# Editing a nanobody against a DUF5678 domain-containing protein

The target, a DUF5678 domain-containing protein from Cyanophyceae: MSMSEISVEELAGILEKDNQWLADHYDDLIQKYPGKTVAIENGEVVAVGNDYGDVYRPFLKEKRLVMPLVVEVPHPDDRHDGVLLSFR

The starting nanobody, numbered sequentially along its chain: QVQLVESGGGLVQAGGSLRLSCAASGSISILNIMGWYRQAPGKQRELVAAINWQGLTAYADSVKGRFTISRDNAKNTVYLQMNSLKPGDTAVYYCNLLENGALGYVHYWGQGTQVTVSS

Computed backbone of the complex, before any changes:
């Protein structure tokens, strides 16, 4: 049994759950991690770095079907009334 | 962006085989998951098989042992070998590419290819 063996139902659930969590918590991420790149898994921030490469690199060595959801968090000055890229 | 082109569908008798292909083009992250979904008339679209860039796979229980997903990373092409086909496998099969987008996981879809399995 491989460590990364999951059903297609579990895969779909992971994708939907993490997308929904991101949507629900994006403003909180902007407050906590402005200008950073974060990896999200199972409702938690599991890595923080300065860019995608910093955050993805450790996970490239893992054998897993689904990588954590990696997001570039904007600075607050790039934010506008719930639209993420509307500031100066 | 990403375009997906499926091929290989058709009409086949029960017990027969088909091989679906899907070529992806455009701006594609190498850290993607490719897969096949299917949708039969009156049913919801369902994930059939997926394969990531490392070659790790997942299958729906209904196709395990009969279908094999594989990929050629140099060509950004995914294949679905479908053996021991049953009438219940009749559906439009959609190629899918999943990658990390700016606001979460993003799916790209092909136009679909019809597979019809006659008894």
């Amino acid at each position: 049994m491989s460590m990364s063996e999951i059903s297609v139902e579990e895969l779909a659930g992971i994708l939907e759950k993490d997308n929904q969590w991101l949507a629900d918590h994006y403003d909180d991420l902007i407050q906590k991690y402005p200008g950073k790149t974060v990896a999200i898994e199972n409702g938690e921030v599991v890595a923080v770095g300065n860019d995608y490469g910093d955050v993805y690199r450790p996970f490239l060595k893992e054998k897993r079907l689904v990588m954590p959801l990696v997001v570039e968090v904007p600075h607050p000055d790039d934010r506008h009334d719930g639209v993420l890229l509307s500031f100066r | 962006q990403v375009q997906l082109v499926e091929s290989g569908g058709g009409l086949v008798q029960a017990g027969g085989s088909l091989r679906l292909s899907c070529a992806a083009s455009g701006s594609i992250s190498i850290l993607n998951i490719m897969g096949w979904y299917r949708q039969a008339p009156g049913k919801q679209r369902e994930l059939v098989a997926a394969i990531n860039w490392q070659g790790l796979t997942a299958y729906a229980d209904s196709v395990k042992g009969r279908f094999t997903i594989s990929r050629d990373n140099a060509k950004n092409t995914v294949y679905l070998q479908m053996n021991s086909l049953k009438p219940g496998d009749t559906a439009v099969y959609y190629c899918n590419l999943l990658e990390n987008g700016a606001l979460g996981y993003v799916h790209y879809w092909g136009q679909g290819t019809q597979v019809t399995v006659s008894s």

All structures and binding effects described here are computed predictions, not measurements.

## 1. Binder positions 52 and 101

With the starting design as the template, what does Asn52→Phe + Gly101→Asp, in CDR2 and CDR3, do?

The pair makes a far poorer predicted binder. In the template, Asn52 hydrogen-bonds to the backbone of target Arg64 and Leu65, while Gly101 only grazes target Tyr52 and Val70. The variant cannot be placed reliably on the target. A phenylalanine side chain cannot form those bonds, but either edit could be responsible.

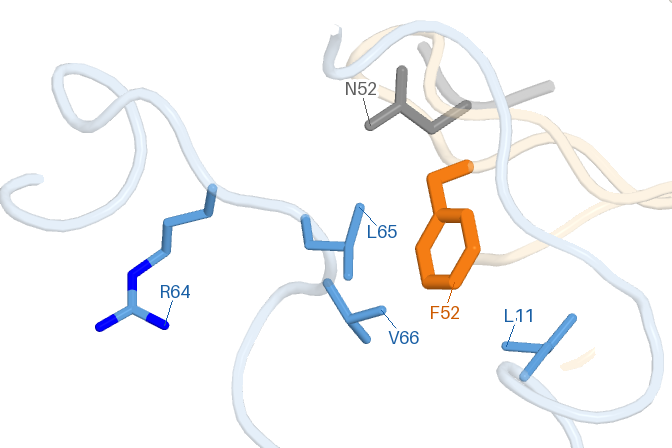
Asn52→Phe near target Leu11, Arg64, Leu65 and Val66, with the old side chain gray, the new one orange and target residues blue. Here and below, any dashes link polar atoms that lie close in one sampled model; the text goes by what most predictions agree on, which may be fewer bonds.

## 2. Binder positions 56 and 100

How does Leu56→Ile + Asn100→Pro, in CDR2 and CDR3, compare?

It scores about level with the template, which stays. Isoleucine, like leucine, lies against the target loop at Lys63, Arg64 and Leu65. Proline gives up the asparagine's hydrogen bonds to target Tyr56 and the Val70 backbone, while binder Tyr105 gains contact with target Asp18. Those bonds may be dispensable, or the changes may offset each other.

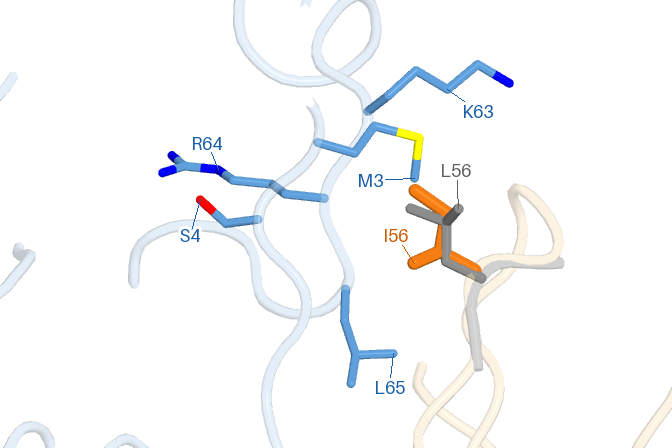
Leu56→Ile beside target Lys63, Arg64 and Leu65.

## 3. Binder position 98

What follows from Leu98→Arg in CDR3?

The edit is computed to be unfavorable and is dropped. Both side chains rest against Leu15 on a target helix, but with arginine, binder Tyr105 loses its hydrogen bond to the target's Leu69 backbone. A long, charged side chain probably suits this nonpolar spot badly and may disturb its CDR3 neighbor.

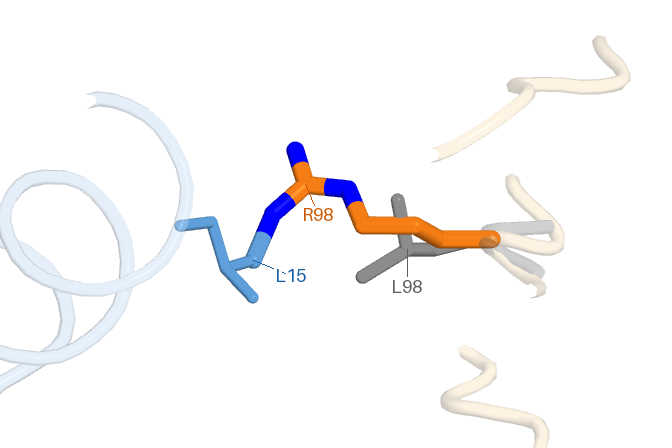
Leu98→Arg beside target Leu15.

## 4. Binder position 100

What is the effect of Asn100→Ser in CDR3?

Predicted binding is essentially unchanged, and the template stays. Serine keeps the contact with Val70 on a target strand, including the backbone hydrogen bond, but loses the bond to target Tyr56. As step 2 suggested, that bond seems to contribute little.

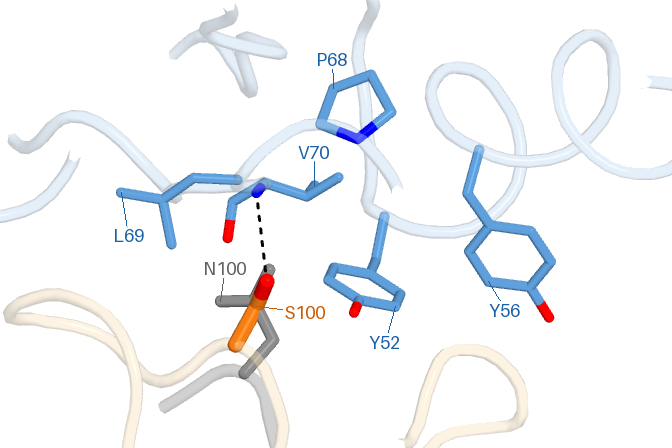
Asn100→Ser with target Tyr52, Tyr56, Leu69 and Val70.

## 5. Binder position 105

How does the design respond to Tyr105→Glu in CDR3?

It scores far below the template. Tyrosine lies against target Leu15, Asn19 and Leu69 and hydrogen-bonds to the backbone of Met67 and Leu69. Glutamate retains only the Leu69 contact and a bond from its own backbone to Asn19, and it brings negative charge close to target Asp18. Binder Asn100 also loses its bond to target Val70. Lost aromatic packing and charge repulsion probably both contribute.

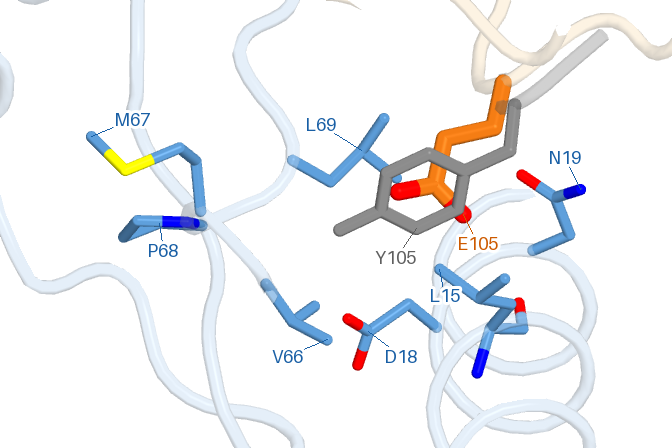
Tyr105→Glu among target Leu15, Asp18, Asn19, Met67 and Leu69.

## 6. Binder positions 31 and 51

What comes of Leu31→Asn + Ile51→Met, in CDR1 and CDR2?

The result is a better predicted binder and becomes the template. Leu31 rested against Tyr56 and Leu60 on a target helix; asparagine gives up Leu60 but adds a hydrogen bond to Tyr56. Ile51 only brushed target Leu65, and methionine makes no lasting target contact. A polar partner could suit the tyrosine hydroxyl, or methionine could act within the nanobody, so neither edit can be credited alone.

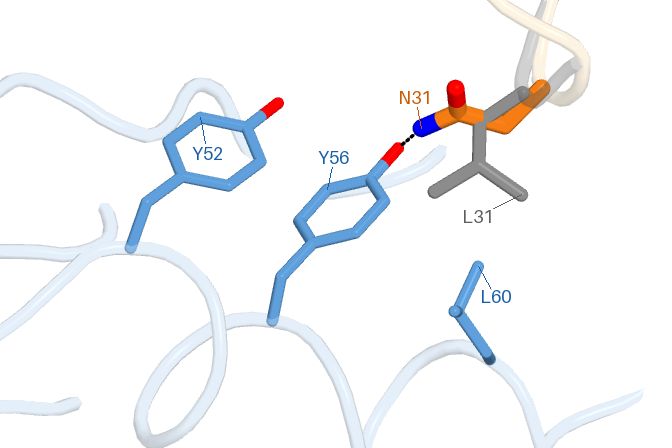
Leu31→Asn near target Tyr52, Tyr56 and Leu60.

## 7. Binder position 105

Where does Tyr105→Trp in CDR3 leave the design?

It scores above the template and replaces it. Tryptophan forfeits tyrosine's hydrogen bonds to the backbone of target Met67 and Leu69. It keeps the contacts with Leu15, Asn19 and Leu69, extends across Asp18, Val66 and Met67, and hydrogen-bonds to Asp18. The larger ring probably fills this space between helix and strand more fully, while its NH offers a donor to the aspartate that glutamate likely repelled.

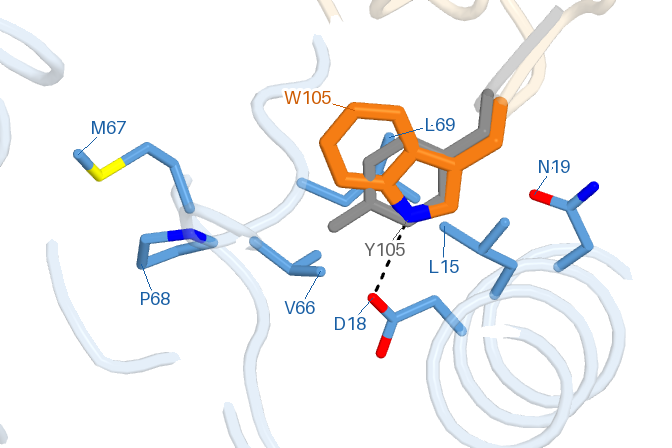
Tyr105→Trp among target Leu15, Asp18, Asn19, Val66, Met67 and Leu69.

## 8. Binder position 58

What happens with Ala58→Tyr in CDR2?

This variant is a poorer predicted binder and is set aside. Alanine sits against target Ile6, whereas tyrosine makes only glancing contact with Ile6, Val8 and Leu65. Binder Gln54 also loses its hydrogen bond to the target's Glu62 backbone. The ring may be too bulky to settle here without shifting CDR2.

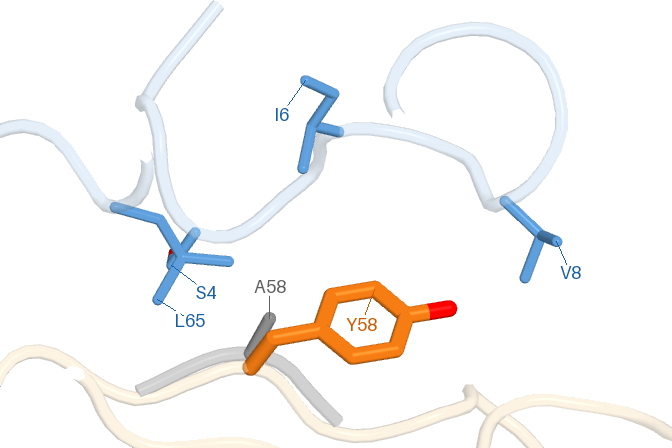
Ala58→Tyr near target Ile6, Val8 and Leu65, with the old binder laid onto the new pose.

## 9. Binder position 33

How does Ile33→Gln in CDR1 fare?

The computed effect is unfavorable, so isoleucine stays. It nestles against target Leu65, while glutamine merely skims Leu11 and Leu65. Elsewhere, binder Gln54 loses its bond to the target's Leu60 backbone, and binder Trp105 loses contact with Val66. A polar amide is probably a weak substitute for a branched hydrocarbon among these nonpolar residues.

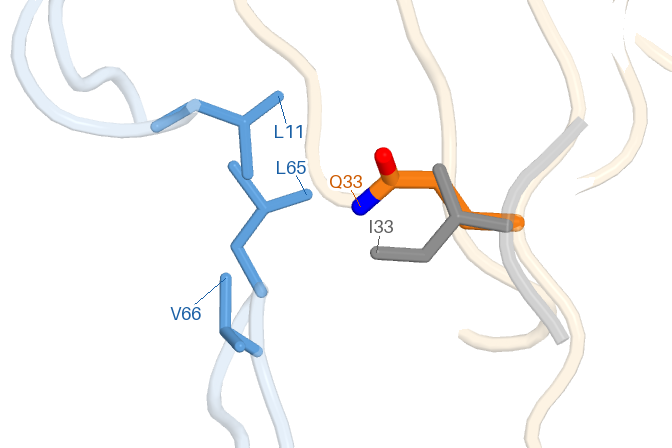
Ile33→Gln near target Leu11, Leu65 and Val66.

## 10. Binder position 31

What does Asn31→Ser in CDR1 change?

The two designs score about the same, and asparagine stays. Serine loses the hydrogen bond to target Tyr56 and has only faint contact with Tyr56 and Leu60. That bond is therefore unlikely to explain the gain in step 6. Having a small polar residue here may be enough, or the gain may come from binder Met51.

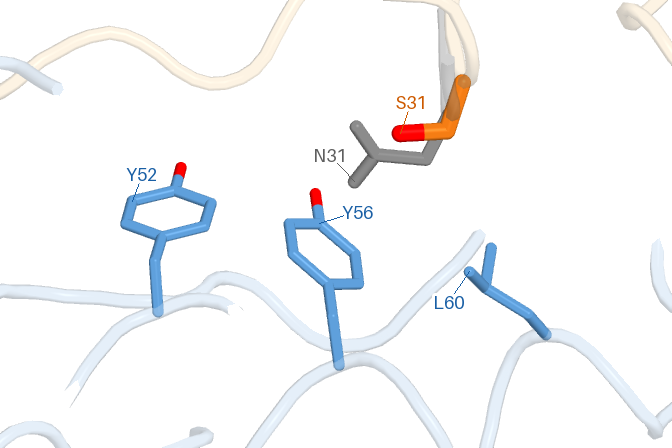
Asn31→Ser near target Tyr52, Tyr56 and Leu60.

## 11. Binder position 52

What is the outcome of Asn52→Gln in CDR2?

Glutamine scores below the template. It still touches target Leu65 and bonds to the Arg64 backbone, but the bond to the Leu65 backbone disappears. Other contacts go too: binder Gln54 with target Glu62, binder Leu56 with Leu65, and binder Trp105 with Val66. The amide chemistry is unchanged, so the extra methylene probably spoils the fit to this target loop.

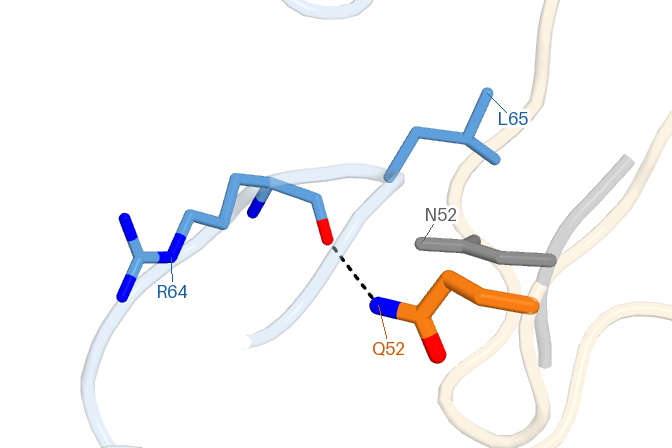
Asn52→Gln beside target Arg64 and Leu65.

## 12. Binder position 101

What does Gly101→Asp in CDR3 do by itself?

It gives a poorer predicted binder, and glycine stays. Either residue only grazes target Val70, so the contacts do not explain the result. CDR3 may need a backbone shape that glycine adopts more easily. This edit may thus account for part of the drop in step 1, although that involved an earlier template.

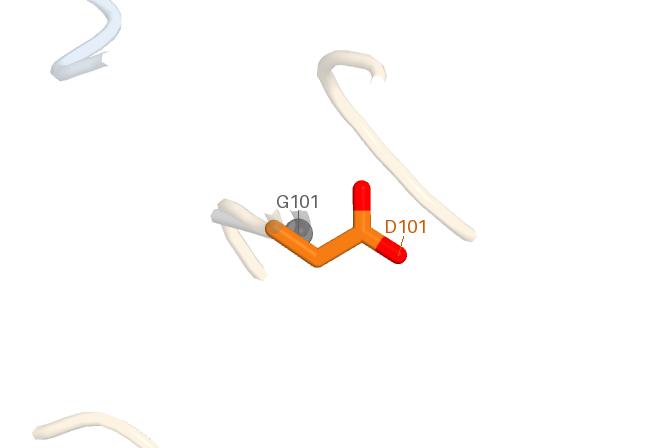
Gly101→Asp, with no target residue close enough to be drawn.

## 13. Binder position 100

How does Asn100→Trp in CDR3 turn out?

It is computed to be strongly unfavorable. Tryptophan lies against target Leu22 and Leu69, abandoning the asparagine's contact and backbone hydrogen bond with Val70. Binder Gln54 also loses its bond to target Glu62. Since proline lacked the Val70 bond in step 2 without an evident penalty, bulk is the likelier problem.

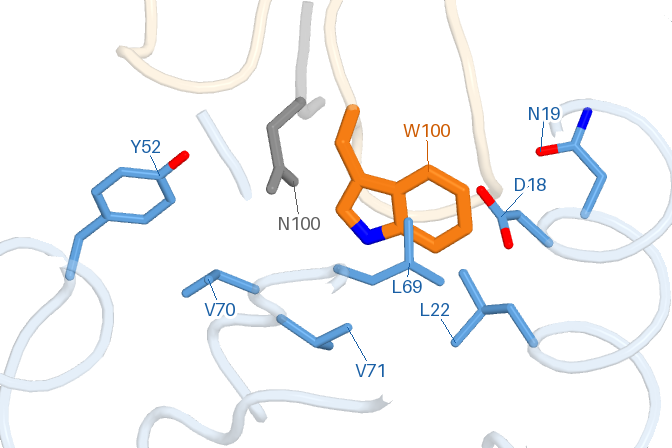
Asn100→Trp near target Leu22, Tyr52, Leu69 and Val70.

## 14. Binder position 103

What is the result of Leu103→Tyr in CDR3?

The edit is neutral in the prediction and is not kept. Leucine and tyrosine both lean on Tyr26 in a target helix, and the ring finds no additional partner. Either kind of hydrophobic surface seems adequate.

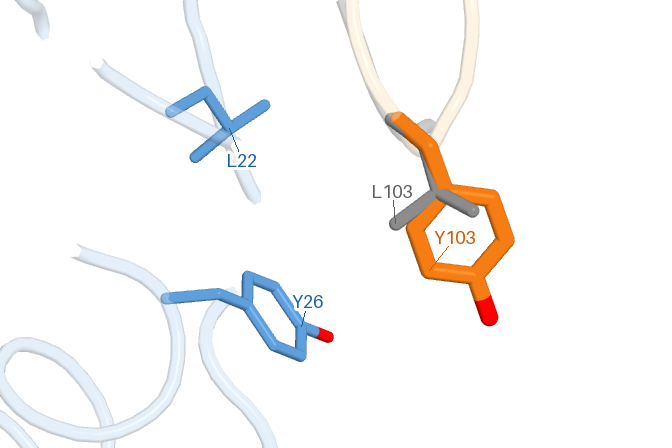
Leu103→Tyr with target Leu22 and Tyr26.

## 15. Binder position 98

How does Leu98→Val in CDR3 affect the design?

Valine makes a better predicted binder, which becomes the template. It keeps the contact with target Leu15, and the binder's framework Leu47 gains contact with target Leu11. Meanwhile, binder Ile33, Gln54 and Trp105 lose their respective contacts with target Leu65, Leu60 and Val66. Those also vanish in step 9, so their loss alone does not decide the outcome. A compact nonpolar residue may let the binder settle more comfortably against the helix, consistent with the arginine result.

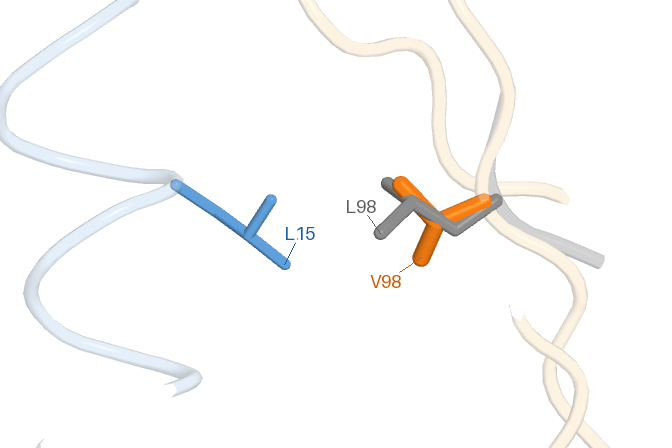
Leu98→Val beside target Leu15.

## 16. Binder positions 99 and 100

What does Glu99→Gln + Asn100→Pro, both in CDR3, produce?

The pair scores on a par with the template, which stays. Neither residue at 99 has a persistent target contact. Proline again gives up the hydrogen bonds to target Tyr56 and Val70, lightly touching Tyr52, Leu69 and Val70, while binder Ala102 gains contact with target Phe87. Compensation remains possible, but position 100 again appears to accept a compact residue without those bonds.

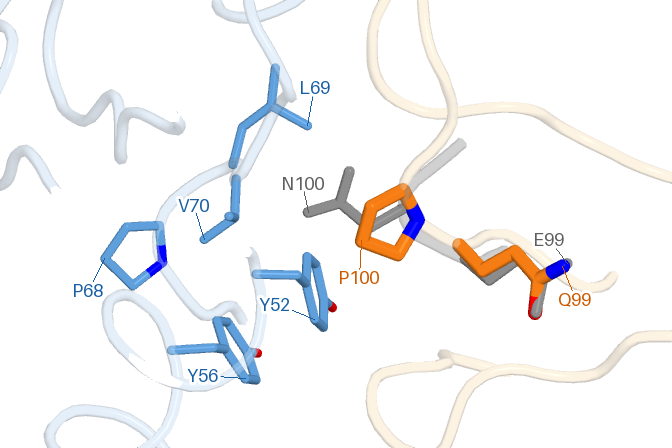
Glu99→Gln + Asn100→Pro near target Tyr52, Tyr56, Leu69 and Val70.

## 17. Binder position 101

Where does Gly101→Ile in CDR3 stand?

It scores below the template and is discarded. Like glycine, isoleucine only brushes target Tyr52 and Val70, and binder Asn100 even gains contact with Leu69, so the contacts offer no explanation. With both a charged and a nonpolar replacement computed to be unfavorable, glycine's backbone freedom is a plausible reason.

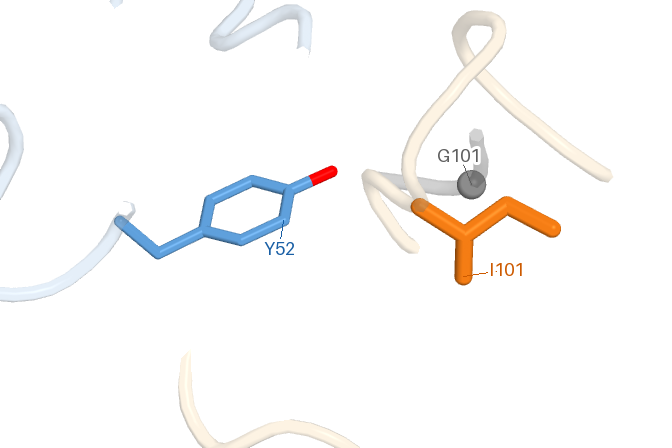
Gly101→Ile near target Tyr52.

## 18. Binder position 102

What follows from Ala102→Tyr in CDR3?

Predicted binding hardly moves, and alanine stays. Both residues have only marginal contact with target Val71. The ring probably has room here but little to grip.

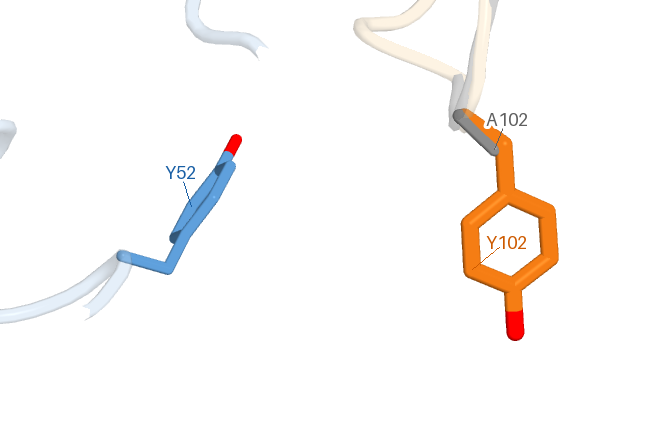
Ala102→Tyr near target Tyr52.

## What the predictions favor

The best design is the template from step 15, carrying Leu31→Asn + Ile51→Met + Leu98→Val + Tyr105→Trp. It is a far better predicted binder than the starting nanobody, and its interface is modelled with confidence.

Its sequence: QVQLVESGGGLVQAGGSLRLSCAASGSISINNIMGWYRQAPGKQRELVAAMNWQGLTAYADSVKGRFTISRDNAKNTVYLQMNSLKPGDTAVYYCNLVENGALGWVHYWGQGTQVTVSS

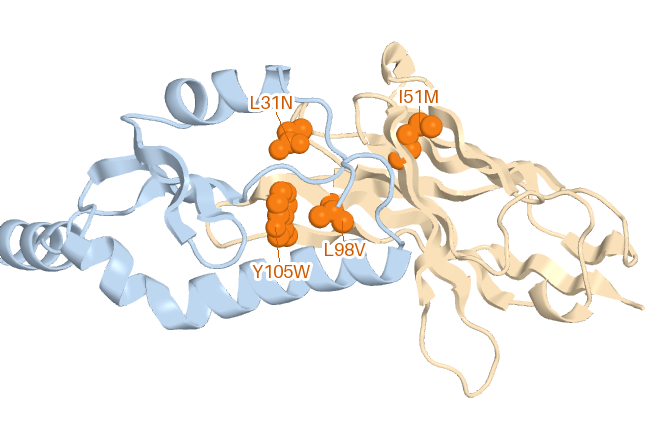
The final complex, with the target pale blue, the binder pale orange and the side chains that differ from the start as orange spheres.

In CDR3, the predictions favor a large aromatic at binder position 105, with tryptophan the best of those tried, covering target Leu15, Met67 and Leu69 and hydrogen-bonding to Asp18. Position 98 prefers a compact nonpolar residue against target Leu15. Position 100, beside target Val70, accepts asparagine, serine or, in paired edits, proline. Position 101 does best as glycine, and 103 can present leucine or tyrosine to target Tyr26.

In CDR2, the predictions favor asparagine at 52, whose length suits the backbone of target Arg64 and Leu65, and a small residue at 58. Binder Gln54 and Leu56 engage the same target loop. Binder Trp53 covers target Leu60 and Met67, and framework Leu47 covers Val8 and Leu11, though positions 47, 53 and 54 are untested. In CDR1, isoleucine is preferred to glutamine at 33, and asparagine or serine serves at 31 near target Tyr56, alongside binder Met51.

The predictions argue against negative charge at binder position 105, arginine at 98, bulky rings at 58 and 100, a longer side chain at 52, and replacing Gly101.